# Shaping a nanobody against the PrcB C-terminal region

A helical glutamate stands out on the target, PrcB C-terminal from Flavobterium: it meets the starting nanobody through a salt bridge, hydrogen bonding and aromatic packing. Nearby lies a patch rich in leucine and isoleucine. Every structure and binding outcome here is computed, not measured.

Target sequence: MMNKIIPFFAVILFSCNPTKDVVNDDSYRIIYERSYGGQDKKGHVHIKDNESYIQLIESLKIDESELNQLAVVDFKKNDVIVLFQGQQATGGFAISIDSIKMDDGVLKIKSKEKTPEKGAMVTMALTSPYCIALIPKVQTIIIE

Starting nanobody: EVQLVESGGGLVQAGGSLRLSCVASGIGASLNFMAWYRQPPGNERDWVATITSSGTRYADSVKGRFTVSRDNAKNTLYLQMNSLEPEDTATYYCWDFYNNIWGQGTLVTVSS

Numbering runs sequentially along each chain, following no antibody scheme. All changes are to the binder.

## Step 1: Threonine in place of Trp95

Problem: What happens with threonine in place of Trp95 in CDR3?

Solution: The modelled interface deteriorates sharply. Trp95 lies against target Leu67, Asn68 and Ala71, whereas the variant has no reliable placement. Threonine is probably too small to cover that surface.

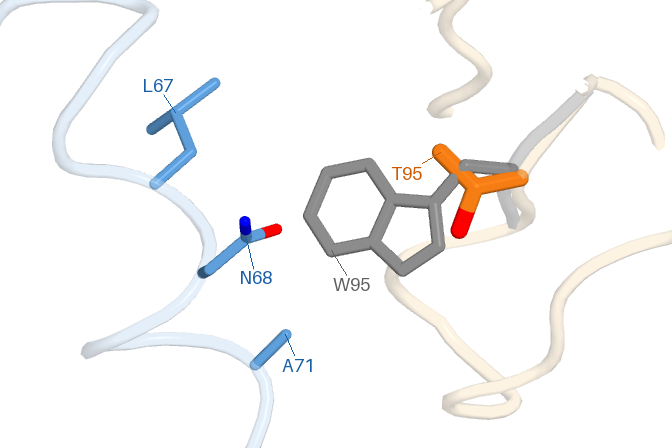
Threonine in place of Trp95, overlaid on the earlier pose, with the old side chain gray, the new orange, and target Leu67, Asn68 and Ala71 blue. Here and below, any dashes link polar atoms that lie close in one sampled model; a bond that most other predictions lack is treated as absent in the text.

## Step 2: Lysine in place of Arg57, threonine in place of Asn99

Problem: How does lysine in place of Arg57 (CDR2) fare alongside threonine in place of Asn99 (CDR3)?

Solution: This is a far poorer predicted binder than the start, and its position is uncertain. Arg57 forms a salt bridge with target Glu64, while Asn99 has no consistent partner. Lysine keeps the charge but may lack the reach, though either change could be responsible.

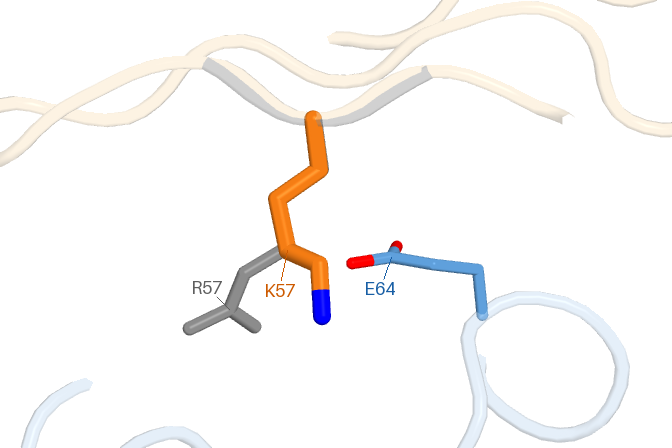
Lysine in place of Arg57, overlaid beside target Glu64.

## Step 3: Arginine in place of Tyr98

Problem: What does arginine in place of Tyr98 do in CDR3?

Solution: By the score, it is far inferior to the start. Tyr98 rests on target Asn50 and Ile54, but the variant finds no convincing fit. A long, charged side chain may suit this partly nonpolar spot poorly.

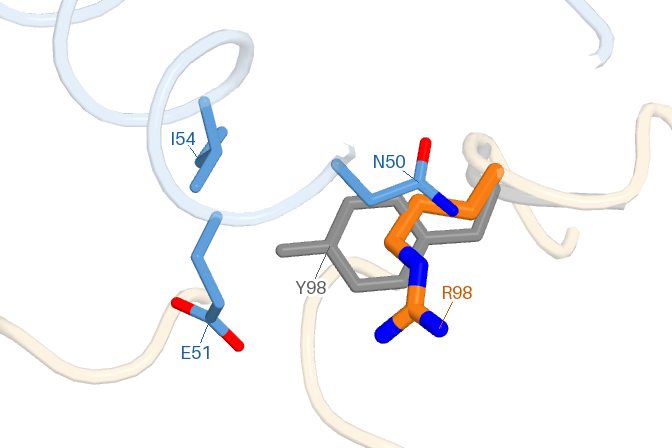
Arginine in place of Tyr98, overlaid beside target Asn50, Glu51 and Ile54.

## Step 4: Asparagine in place of Gly55, valine in place of Tyr98

Problem: What follows from asparagine in place of Gly55 (CDR2) with valine in place of Tyr98?

Solution: The modelled interface improves greatly, and both changes carry forward. Val98 keeps the contact with target Asn50, gives up Ile54, and hydrogen-bonds through its backbone to target Lys20. The binder's framework Trp47 gains a hydrogen bond to target Glu64. Position 55 has no consistent partner before or after, so a snugger fit by the compact valine is a plausible cause, but the changes are not tested separately.

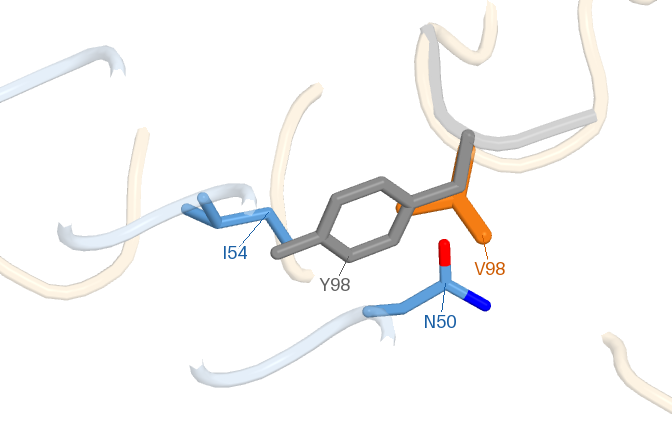
Valine in place of Tyr98 near target Asn50 and Ile54, with the old binder overlaid on the new pose.

## Step 5: Leucine in place of Asn32

Problem: How does the design respond to leucine in place of Asn32 in CDR1?

Solution: It is a better predicted binder and becomes the best design so far. Asn32 only grazes target Ile54, whereas leucine settles against both Glu51 and Ile54. Binder Thr52 now meets that isoleucine too. Fuller burial of nonpolar surface probably explains the gain.

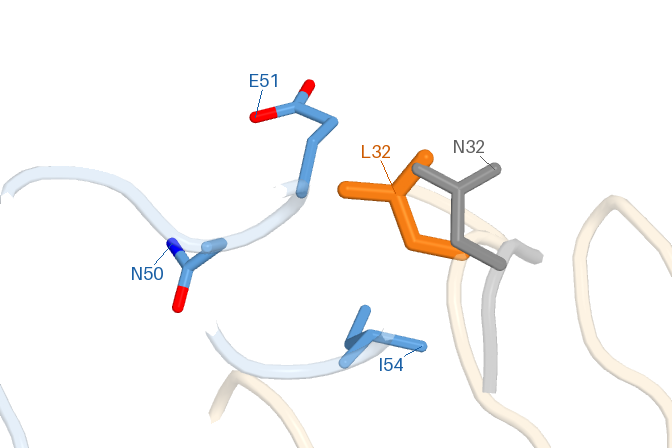
Leucine in place of Asn32 near target Asn50, Glu51 and Ile54.

## Step 6: Tyrosine in place of Phe33, aspartate in place of Trp95

Problem: What comes of tyrosine in place of Phe33 (CDR1) with aspartate in place of Trp95?

Solution: The pair is far inferior by the score to the best design so far, with no dependable docking. Phe33 covers target Ile54 and Leu67, and Trp95 also covers that leucine. Burying a hydroxyl or a charge there is probably costly.

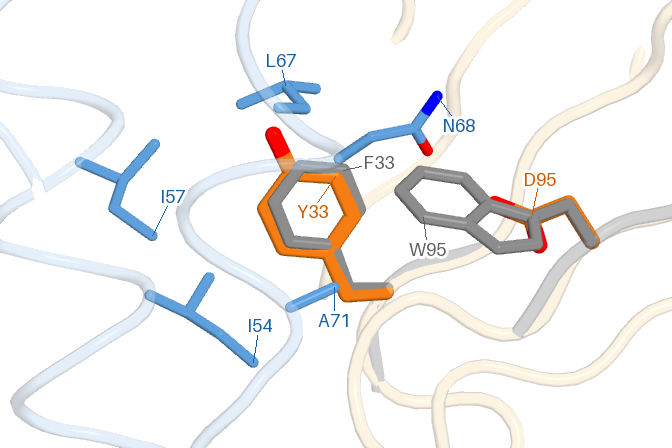
Tyrosine in place of Phe33 and aspartate in place of Trp95, overlaid beside target Ile54, Ile57, Leu67, Asn68 and Ala71.

## Step 7: Leucine in place of Phe97

Problem: How does leucine in place of Phe97 compare in CDR3?

Solution: A much poorer predicted binder results. Phe97 nestles among target Tyr53, Ile57, Leu67, Leu70 and Ala71; with leucine, the binder cannot be placed reliably. Hydrophobicity alone seems insufficient without the ring's size and shape.

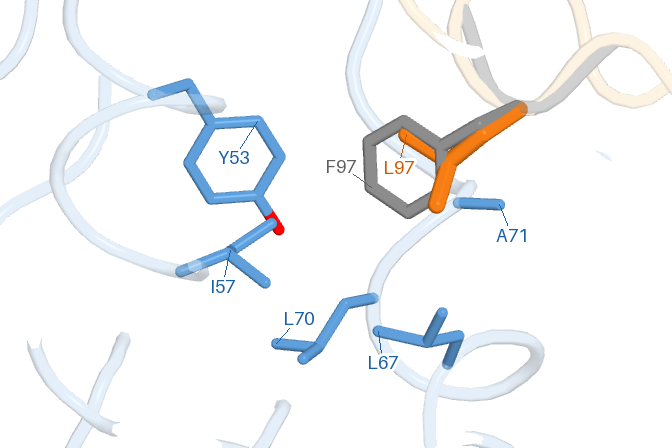
Leucine in place of Phe97, overlaid among target Tyr53, Ile57, Leu67, Leu70 and Ala71.

## Step 8: Phenylalanine in place of Leu32, glycine in place of Arg57

Problem: What is the effect of phenylalanine in place of Leu32 with glycine in place of Arg57?

Solution: The modelled interface deteriorates severely, leaving the arrangement uncertain. Glycine cannot form the salt bridge to target Glu64, and phenylalanine may crowd target Glu51 and Ile54. Their separate shares are unknown.

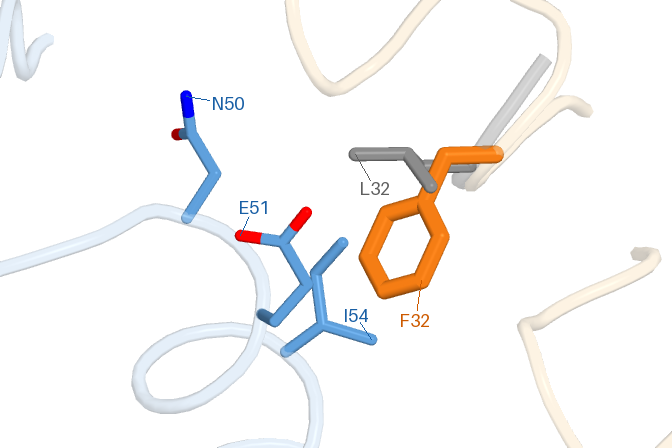
Phenylalanine in place of Leu32, overlaid beside target Asn50, Glu51 and Ile54.

## Step 9: Tryptophan in place of Phe97, histidine in place of Val98

Problem: How does CDR3 respond to tryptophan in place of Phe97 and histidine in place of Val98?

Solution: The variant is far inferior by the score and lacks a trustworthy fit. Tryptophan may overfill the hydrophobic patch that holds Phe97, or histidine may disturb the contacts with target Lys20 and Asn50.

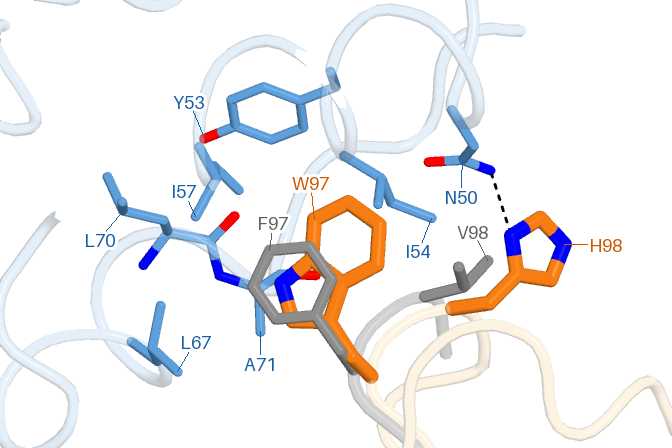
Tryptophan in place of Phe97 and histidine in place of Val98 near target Asn50, Tyr53, Ile57, Leu67 and Leu70.

## Step 10: Asparagine in place of Ser54, threonine in place of Asn100

Problem: What results from asparagine in place of Ser54 (CDR2) with threonine in place of Asn100 (CDR3)?

Solution: Together they make a far poorer predicted binder. Ser54's hydrogen bond to target Glu58 disappears. Thr100 keeps the packing and hydrogen bond with target Ala71 while trading target Thr19 for Pro18. The lost bond is a likely cause, though it is not isolated.

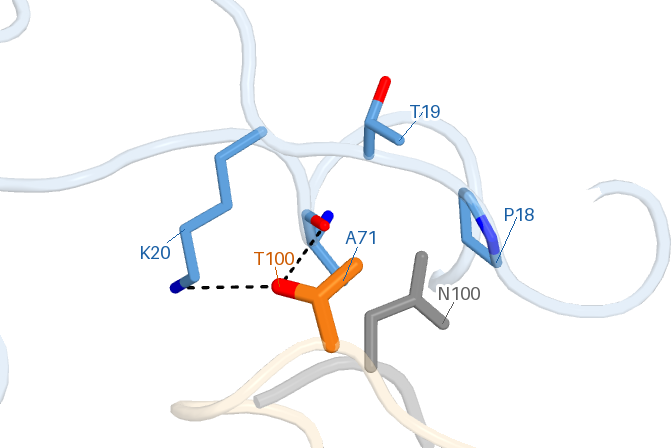
Threonine in place of Asn100 near target Pro18, Thr19, Lys20 and Ala71.

## Step 11: Methionine in place of Arg57

Problem: What does methionine in place of Arg57 do on its own?

Solution: The modelled interface deteriorates greatly, and no credible placement emerges. Arginine both lies against target Glu64 and pairs with its charge. Methionine is long but neutral, which suggests that the salt bridge matters.

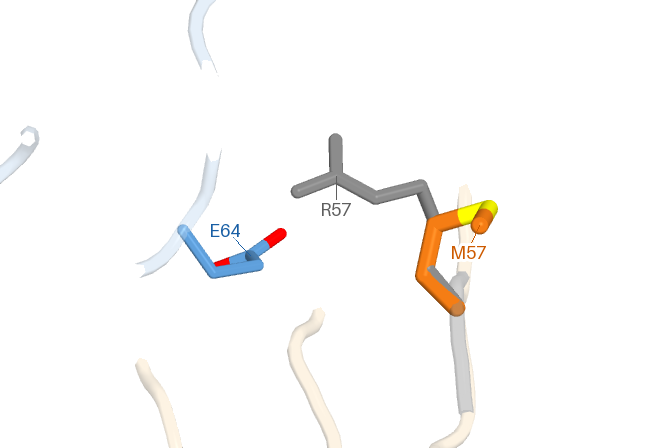
Methionine in place of Arg57, overlaid beside target Glu64.

## Step 12: Aspartate in place of Leu32, glutamine in place of Val98

Problem: How do aspartate in place of Leu32 and glutamine in place of Val98 fare?

Solution: By the score they are far inferior, and the docking is unresolved. Aspartate may repel target Glu51 and cover Ile54 poorly, while glutamine may fit less neatly than valine against target Asn50.

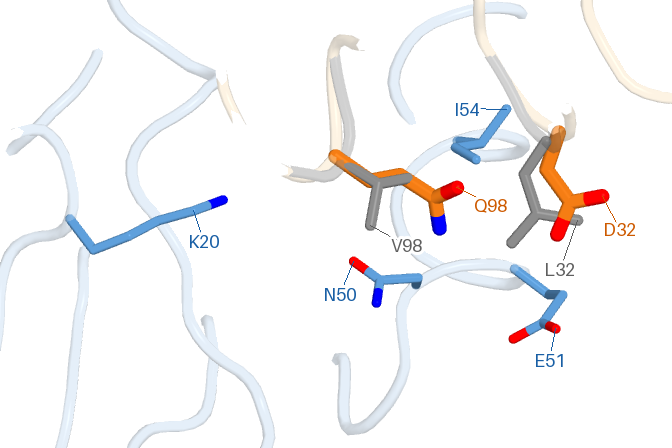
Aspartate in place of Leu32 and glutamine in place of Val98, overlaid beside target Lys20, Asn50, Glu51 and Ile54.

## Step 13: Histidine in place of Asn55, asparagine in place of Val98

Problem: What happens with histidine in place of Asn55 and asparagine in place of Val98?

Solution: This is a much poorer predicted binder. Yet His55 packs against and hydrogen-bonds to target Glu58, which Asn55 merely brushes, and Asn98 retains valine's links to target Lys20 and Asn50. The contacts do not explain the loss.

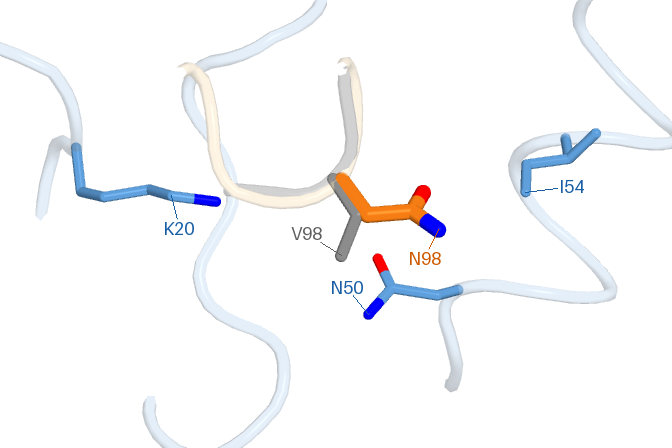
Asparagine in place of Val98 near target Lys20, Asn50 and Ile54.

## Step 14: Glutamate in place of Val98

Problem: How does glutamate in place of Val98 compare?

Solution: It is far inferior by the score, with no reliable orientation. Target Lys20 might seem to invite an acid, but Val98 bonds to it through the binder's backbone. As with arginine, a long, charged side chain appears unsuitable here.

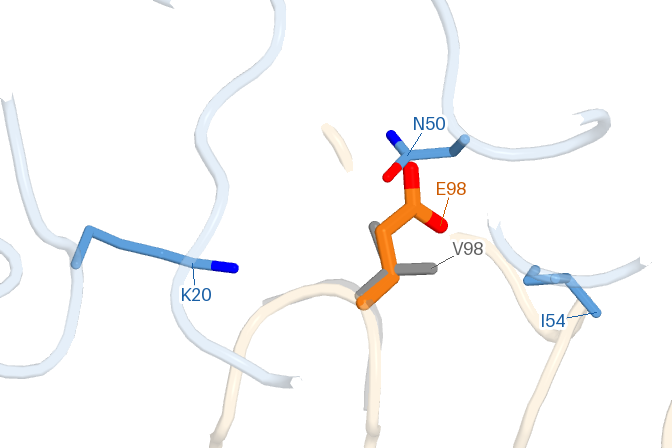
Glutamate in place of Val98, overlaid beside target Lys20, Asn50 and Ile54.

## Step 15: Tyrosine in place of Ser54, leucine in place of Val98

Problem: What follows from tyrosine in place of Ser54 with leucine in place of Val98?

Solution: The modelled interface deteriorates, and the binder shifts. Tyr54 trades serine's hydrogen bond for packing against target Ile54, Gln55 and Glu58. Leu98 touches target Asn50 and Ile54 but loses the bond to Lys20. Binder Phe33 reaches target Ile57, and binder Arg57 gains a salt bridge to target Glu58. However, binder Thr52 and Asn100 lose their respective hydrogen bonds to target Glu58 and Ala71. The lost bonds may outweigh the new contacts.

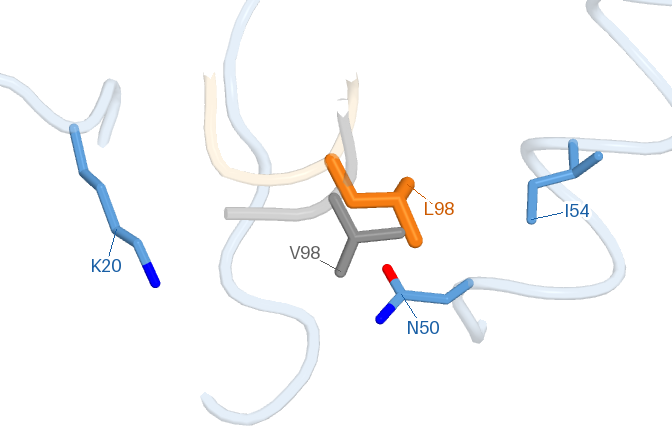
Leucine in place of Val98 near target Lys20, Asn50 and Ile54.

## The resulting design

The overall best comes from step 5 and carries Leu32, Asn55 and Val98. It is a far better predicted binder than the start, with a confidently modelled interface.

Final sequence: EVQLVESGGGLVQAGGSLRLSCVASGIGASLLFMAWYRQPPGNERDWVATITSSNTRYADSVKGRFTVSRDNAKNTLYLQMNSLEPEDTATYYCWDFVNNIWGQGTLVTVSS

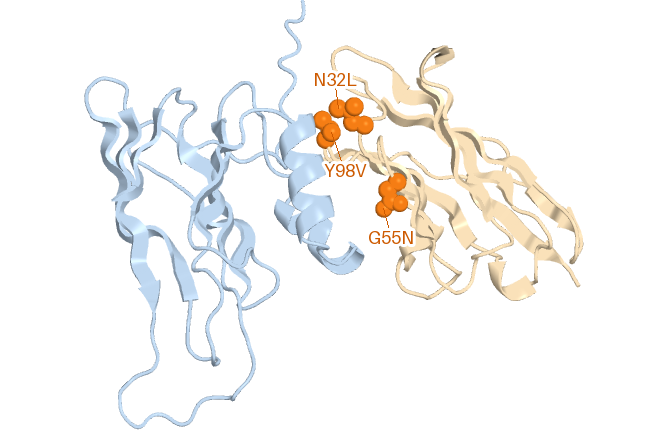
The whole final complex, with the target pale blue, the binder pale orange and side chains that differ from the start as orange spheres.

## What this target wants

The predictions favor well-fitted nonpolar groups over the target's helices: binder Phe97 in the hydrophobic patch, Trp95 across target Leu67 and Ala71, and binder Leu32 and Phe33 over target Ile54. At binder position 98, compact valine fares best among the residues tried, although it arrives together with Asn55.

They also favor polar partners for the target's glutamates. Binder Arg57 and Thr50 engage target Glu64, with framework Trp47 alongside, while binder Thr52 and Ser54 hydrogen-bond to target Glu58. Binder Asn100 bonds to the backbone of target Ala71.

Single changes argue against shrinking the binder's aromatics at 95 or 97, neutralizing position 57, or charging position 98. Paired changes suggest, less firmly, avoiding an acid or a bulky ring at 32 and larger side chains at 54 or 97.